Nanobody substitutions against a DUF86 domain-containing protein

A lone histidine supplies the only aromatic ring at this largely helical site on the target, a DUF86 domain-containing protein.

Target sequence: MKQDKVYLQHIFDEIDFILNETKKLDYDKFIESEIYTRAFSRSLEIIGEAVKNLSSDFKESHNEIEWKKIAGMRDKLIHEYFRVDFEIMWDVIKNKLPEIHLLIKILIN

Starting nanobody: EVQLVESGGGVVQPGRSLRLSCAASGFTLSTNLMHWVRQAPGKGLEWIGWIYADGDTKYNPSLKSLVTISRDDSTNTLYLQMNSLRAEDTAIYYCARYNDDDDEPVTLYWGKGTLVTVSS

Predicted structure:
Amino acid sequence: MKQDKVYLQHIFDEIDFILNETKKLDYDKFIESEIYTRAFSRSLEIIGEAVKNLSSDFKESHNEIEWKKIAGMRDKLIHEYFRVDFEIMWDVIKNKLPEIHLLIKILIN
Amino acid sequence: EVQLVESGGGVVQPGRSLRLSCAASGFTLSTNLMHWVRQAPGKGLEWIGWIYADGDTKYNPSLKSLVTISRDDSTNTLYLQMNSLRAEDTAIYYCARYNDDDDEPVTLYWGKGTLVTVSS
Repeated sequence: MKQDKVYLQHIFDEIDFILNETKKLDYDKFIESEIYTRAFSRSLEIIGEAVKNLSSDFKESHNEIEWKKIAGMRDKLIHEYFRVDFEIMWDVIKNKLPEIHLLIKILIN
Repeated sequence: EVQLVESGGGVVQPGRSLRLSCAASGFTLSTNLMHWVRQAPGKGLEWIGWIYADGDTKYNPSLKSLVTISRDDSTNTLYLQMNSLRAEDTAIYYCARYNDDDDEPVTLYWGKGTLVTVSS
């Protein structure tokens, strides 16, 4: 759908921002920067919301992407709002977002 | 200079198997995330699967039982084994590198593709 493409582009832009900003960043510098940790928390929220707005038909037709887990990344952050687990956030950035980035890139081309 | 050259495509009968090759130069396969993508006539791109630097693989759930991705680090060559080929597997097959190791934006670098035609 037309709206699905808009949400896909939003997801891509947020992941692209995170990946490019963290390309030369190590974990120690990441956890010491409130700017990075706040910015990436916000980007993960935007990603999760965009996934929830994708149509059910679209998500069912693209089961190569684990849509529920992506939306749950945002929900996990909300449920731990009085303590953010930076190791989990870093793991998501380094080990999950690159996969999602590739799959979304394929879908919007 | 990074180059990806796919080969091994051609006309094959339904039910047969085919192995595609992707020769890589300008970088080391075993330090990169590599994947296979295909495009059937008149359709969009379909992700087949990928192989991590450590050798672990992931596949599109719809293709998981039909395909295997492997690599030979001594020849810097990526492979796609396809079994029980069907007419709907007719497509141009591309290998690609996820580019995240320089100052450029994170991007996907593609080979030129190899055509597989499944026809009786």

Every structure and binding effect here comes from computation, not measurement. Numbering is sequential along each chain, with no antibody scheme, making that histidine target H101. Substitutions are all in the binder, and each variant is compared with the reference, the best design so far.

1. Q: What does A53P in CDR2 do? A: Predicted affinity stays about level, and the starting design remains the reference. Proline restricts the backbone, but neither design settles into a reliable position on the target, so there are no contacts to compare.

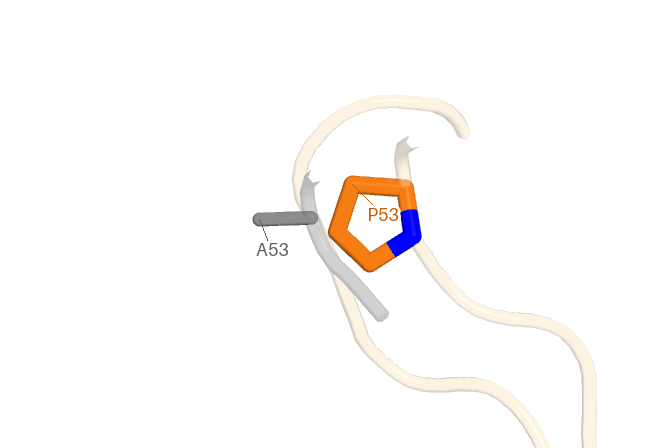
A53P is shown with the old side chain gray and the new one orange; target residues, blue in close-ups, are too distant to appear here. Throughout, dashed lines are the polar contacts of just the one model drawn; the text follows the consensus of the predictions, so the two can differ.

2. Q: What follows from L29I in CDR1 with L108I in CDR3? A: This variant is expected to be a stronger binder and becomes the reference. The model now places the nanobody with confidence, with I108 against target K105 and I29 making no lasting contact. Branched isoleucine may suit the hydrocarbon stem of that lysine, although either substitution could be responsible.

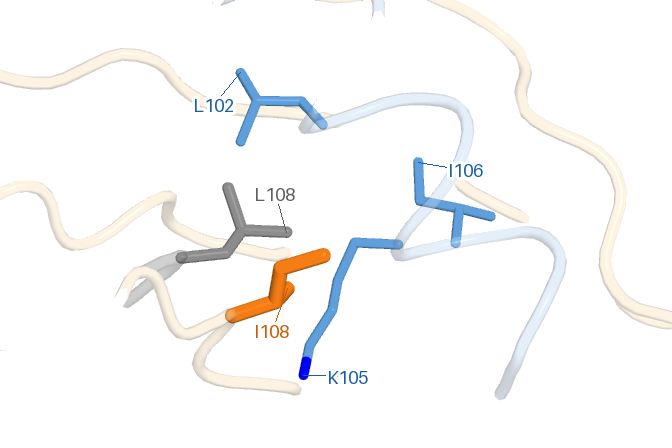
L108I is shown with target L102, K105 and I106.

3. Q: How do Y98K and D102Y, both in CDR3, fare? A: Predicted affinity falls sharply, and neither is kept. In the reference, Y98 rests on target L102 and D102 grazes target K23, whereas the variant has no dependable placement. Putting a charge against leucine is plausibly costly, but the bulkier residue at 102 may also contribute.

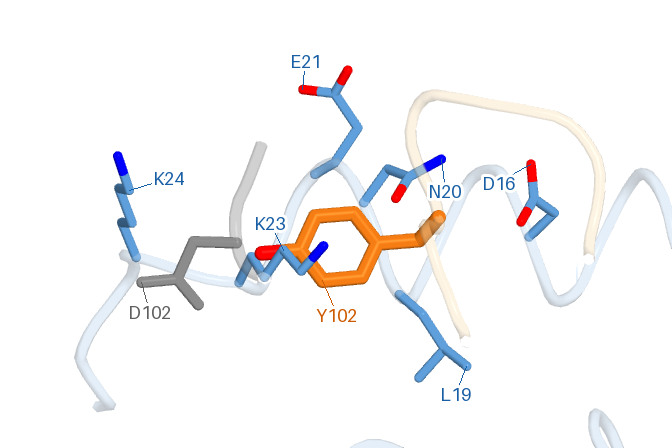
D102Y, laid onto the earlier design's pose, appears with target residues including L19, N20, K23 and K24.

4. Q: What is the effect of W50K in CDR2? A: A much weaker binder is expected, so W50 stays. Its broad ring lies against target E99, L102 and L103, and with lysine the model finds no convincing complex. Lysine could in principle pair with the glutamate, but a thin, charged chain apparently cannot replace tryptophan over the leucines.

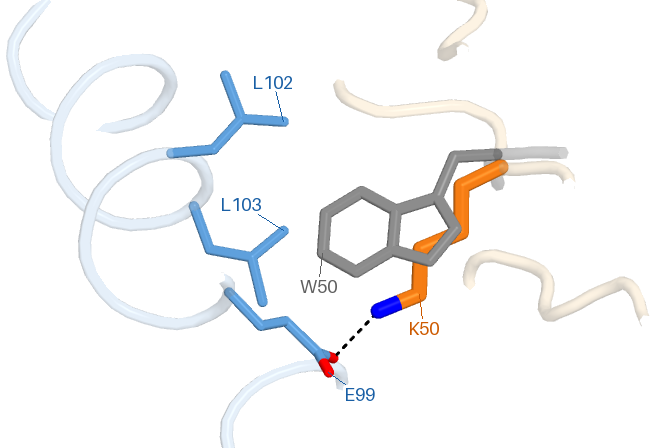
W50K is shown with target E99, L102 and L103.

5. Q: What happens with Y52F in CDR2 plus D102T and E104D in CDR3? A: Predicted affinity falls steeply, and the reference stands. There, Y52 hydrogen-bonds to target E99, while D102 brushes target K23 and E104 forms a backbone hydrogen bond with it. The variant's placement is uncertain. Phenylalanine lacks the hydroxyl that can donate to a glutamate, a possible cause that cannot be separated from the CDR3 changes.

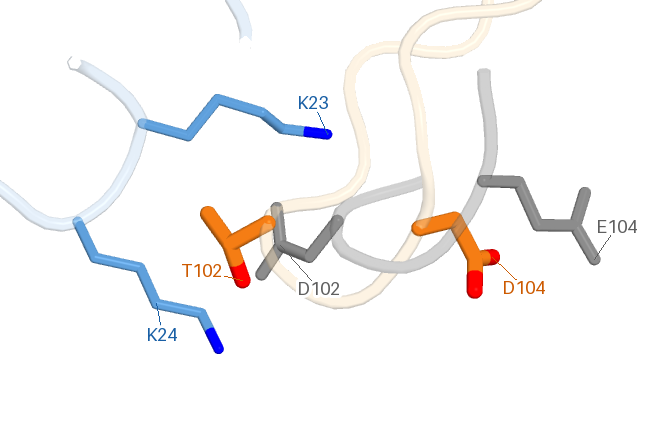
E104D and D102T appear with target K23 and K24.

6. Q: How does the binder respond to L33D in CDR1 with V106A in CDR3? A: It is expected to be far weaker, and both substitutions are dropped. Beforehand, L33 lightly touches target L102 and V106 sits against target H101; afterward, no reliable arrangement emerges. A carboxylate near leucine, less nonpolar surface against histidine, or both could account for this.

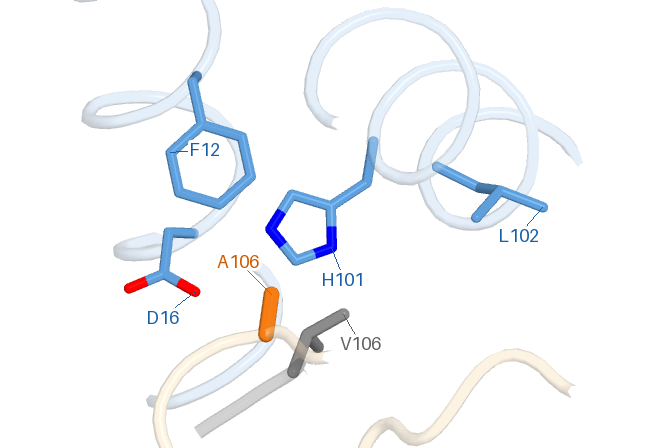
V106A is shown with target F12, D16, H101 and L102.

7. Q: What comes of K58A in CDR2 with D101Y in CDR3? A: There is a large fall in predicted affinity, leaving the reference in place. Its K58 forms a salt bridge with target E99, and its D101 has a backbone hydrogen bond with target K23. The variant cannot be positioned with confidence. Alanine cannot supply the charge pair, and tyrosine may disturb the loop, but their shares are unknown.

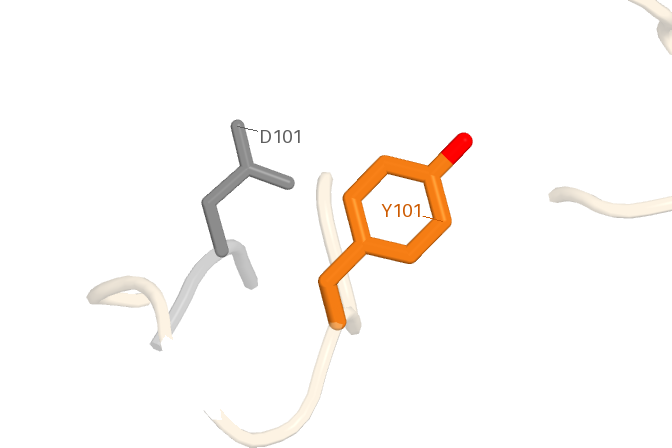
D101Y is laid onto the earlier design's pose, with no target residue near enough to draw.

8. Q: What do H35A in CDR1 and D100S and E104K in CDR3 do together? A: Predicted affinity hardly moves, so none is carried forward. Packing between H35 and target L102 dwindles to a light touch with alanine, while binder V106 gains contact with target L19. S100 grazes target K23 as D100 does. K104 keeps the backbone hydrogen bond to that lysine despite the charge reversal, suggesting that this contact does not need an acidic side chain.

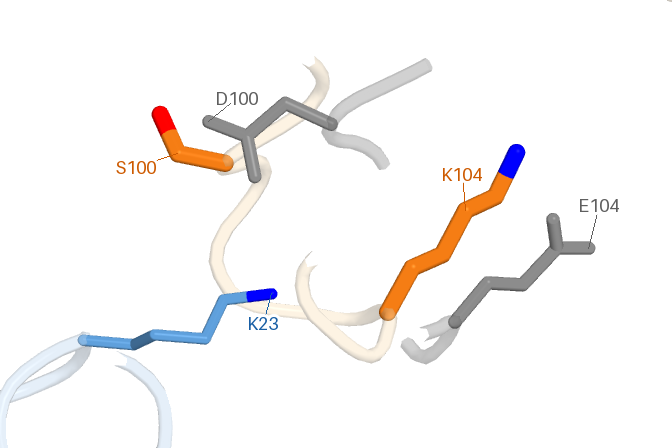
E104K and D100S appear with target K23.

9. Q: What does Y98F in CDR3 do alone? A: The variant is expected to be a weaker binder and is set aside. Y98 lies against target L102, and removing only its hydroxyl leaves the complex poorly defined. The hydroxyl seems to help in this reference, although the packing contact does not explain why.

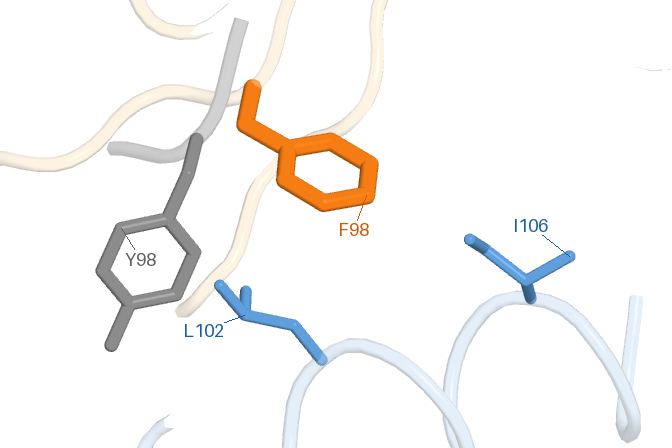
Y98F is shown with target L102 and I106.

10. Q: How does Y52M in CDR2 fare with D100F and E104D in CDR3? A: Predicted affinity falls, and the reference is unchanged. It has a hydrogen bond from Y52 to target E99, and meets target K23 through a glancing contact at D100 and a backbone bond at E104. The variant gives no trustworthy contacts. As in variant 5, losing the donor at 52 may matter, but both variants also contain E104D.

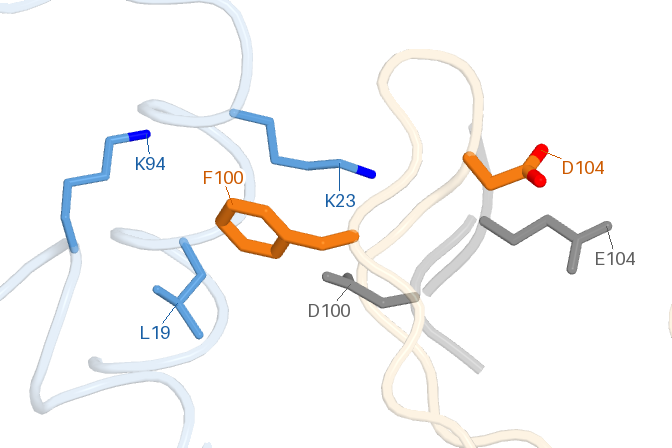
D100F and E104D appear with target L19, K23 and K94.

11. Q: What results from D54S in CDR2 with V106I and I108L in CDR3? A: Binding is expected to be about as strong as before, and the reference is retained. Position 54 makes no consistent contact either way. Where V106 meets target H101, I106 also reaches target L19, N20 and K23, with a backbone hydrogen bond to N20. Position 108 trades target K105 for L102. A wider spread of contacts thus need not raise predicted affinity.

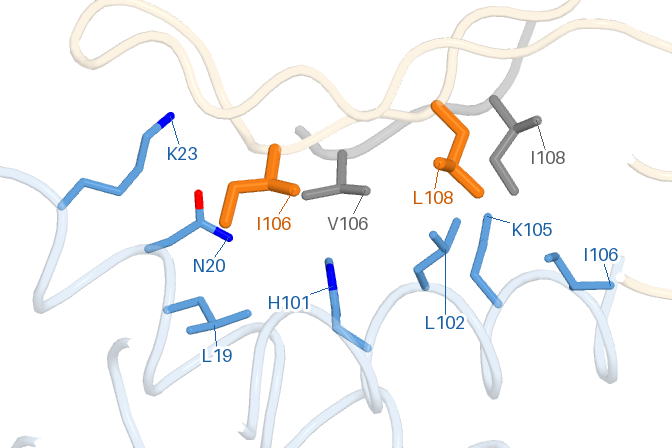
V106I and I108L are shown with target L19, N20, K23, H101, L102, K105 and I106.

12. Q: What is the effect of D100K in CDR3? A: Predicted affinity is essentially unchanged, so D100 stays. Its faint contact with target K23 disappears, while binder N60 gains a hydrogen bond to target E64 and binder I108 meets target I106. Together with variant 8, this suggests that charge at position 100 matters little.

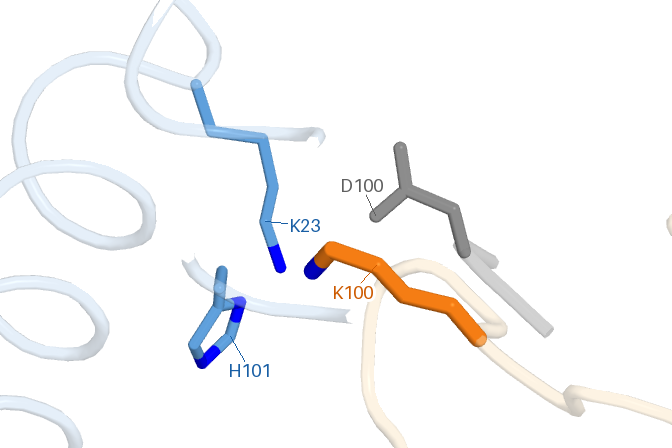
D100K appears with target K23 and H101.

13. Q: What happens with W50H in CDR2 plus Y98K and D101W in CDR3? A: The variant is expected to be a far weaker binder and is discarded. In the reference, W50 covers target E99, L102 and L103, Y98 also meets L102, and D101 has its backbone bond to target K23. No credible placement survives the changes. Shrinking one aromatic side chain and replacing another with a charge probably suits the leucines poorly, though D101W may share the blame.

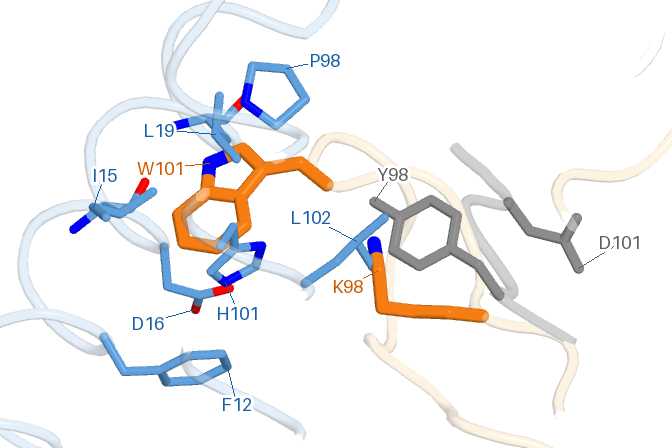
D101W and Y98K, laid onto the earlier design's pose, appear with target residues including L19, P98, H101 and L102.

14. Q: What do Y98F, D102E and T107D, all in CDR3, do together? A: Predicted affinity rises sharply, and this variant becomes the reference. Whereas Y98 rests on target L102, F98 nestles against target L19, P98 and H101. E102 lies against target K24, replacing a slight touch on K23, and D107 forms a salt bridge with target K105 where T107 has no stable partner. The wider interface shifts too. Binder L33, V37 and V106 gain contacts with target P98, L102 and L19 respectively, while binder V37 and W47 leave target I106 and binder W50 leaves target L102. Since Y98F alone lowers predicted affinity, its effect appears to depend on its companions. The new charge pair may favor an arrangement with a mostly nonpolar seat for phenylalanine, but no single substitution can take the credit.

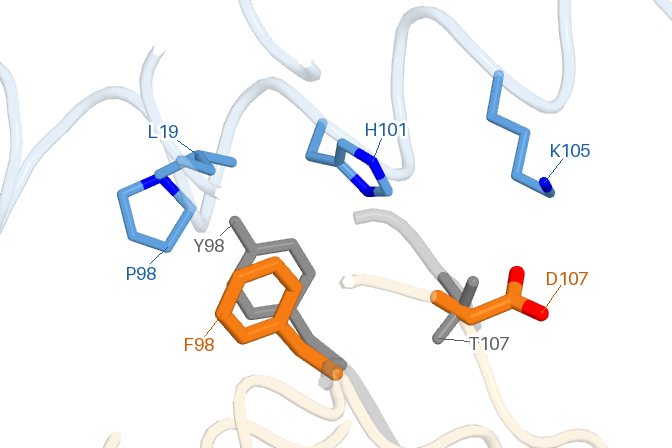
Y98F and T107D appear with target L19, P98, H101 and K105, with the earlier binder laid onto the variant's pose.

15. Q: How does Y52K in CDR2 fare? A: A stronger binder is expected, and K52 joins the reference. Before the substitution, Y52 hydrogen-bonds to the backbone of target K94; lysine instead forms a salt bridge with target E99. Complementary charge is the likely benefit, something the phenylalanine and methionine tried here cannot offer.

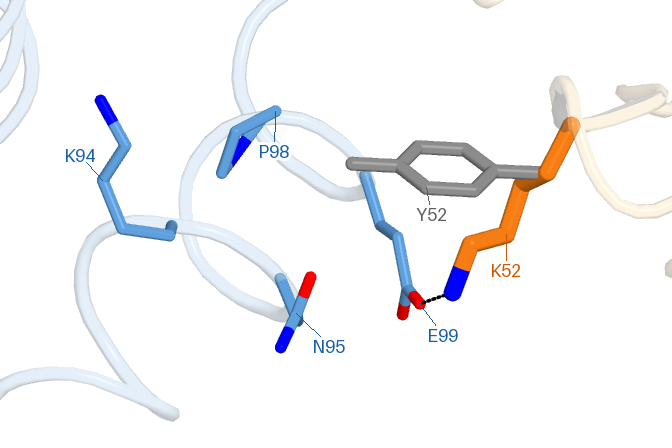
Y52K is shown with target K94, N95, P98 and E99.

16. Q: What follows from L33V in CDR1 with F98Y in CDR3? A: Predicted affinity falls a long way, and neither is kept. The shorter V33 loses the contact that L33 makes with target P98. Y98 still meets target P98 and H101, and even hydrogen-bonds to the histidine, but exchanges target L19 for L102. Binder K58 takes over the salt bridge to target E99 from K52, binder W47 replaces L45 against target I106, and binder V37 leaves target L102. This resembles a partial reversal of the shift in variant 14, which either substitution might cause.

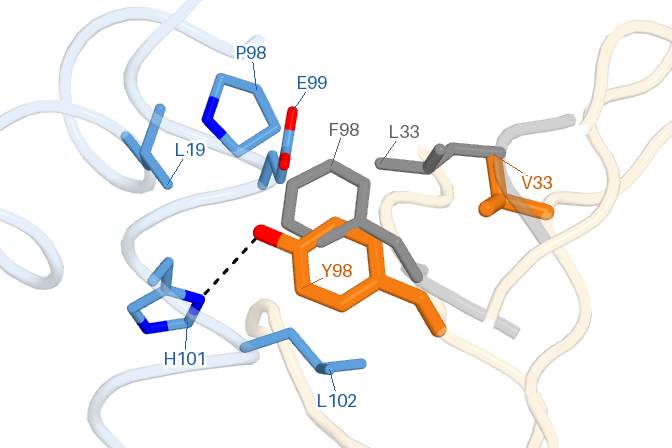
F98Y and L33V appear with target L19, P98, E99, H101 and L102.

The best design overall is variant 15, carrying L29I, Y52K, Y98F, D102E, T107D and L108I. Its interface is modelled with confidence, and it is expected to be a far stronger binder than the starting nanobody.

Final sequence: EVQLVESGGGVVQPGRSLRLSCAASGFTISTNLMHWVRQAPGKGLEWIGWIKADGDTKYNPSLKSLVTISRDDSTNTLYLQMNSLRAEDTAIYYCARFNDDEDEPVDIYWGKGTLVTVSS

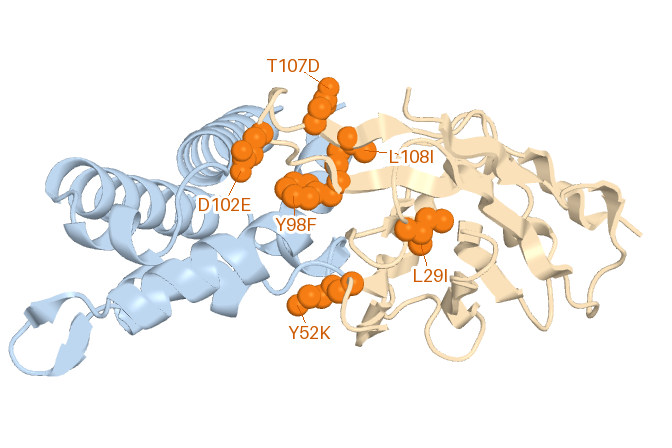
The whole final complex shows the target in pale blue and the binder in pale orange, with side chains that differ from the start as orange spheres.

Against this target, the predictions favor a nonpolar center bordered by complementary charges. Binder F98 and V106 meet target L19 and H101, and binder L33 meets target P98. Binder H35, V37, I108 and W110 surround target L102, while framework L45 and W47 cover target I106 and L103 respectively. Aromatic or sizeable aliphatic side chains suit most of these positions, and tryptophan is preferred at 50. Around them, the models favor lysines at binder 52 and 58, facing target E99 and E66, and an acid at 107, facing target K105. Binder 101, 104 and 106 add backbone hydrogen bonds with target K23 or N20, where loop shape may matter more than charge.

The predictions argue against lysine at 50 and, less cleanly, against charge at 33 or 98, a shorter side chain at 33, or a nonpolar one at 52. They favor phenylalanine at 98 only in the company of E102 and D107, so those three are best carried together.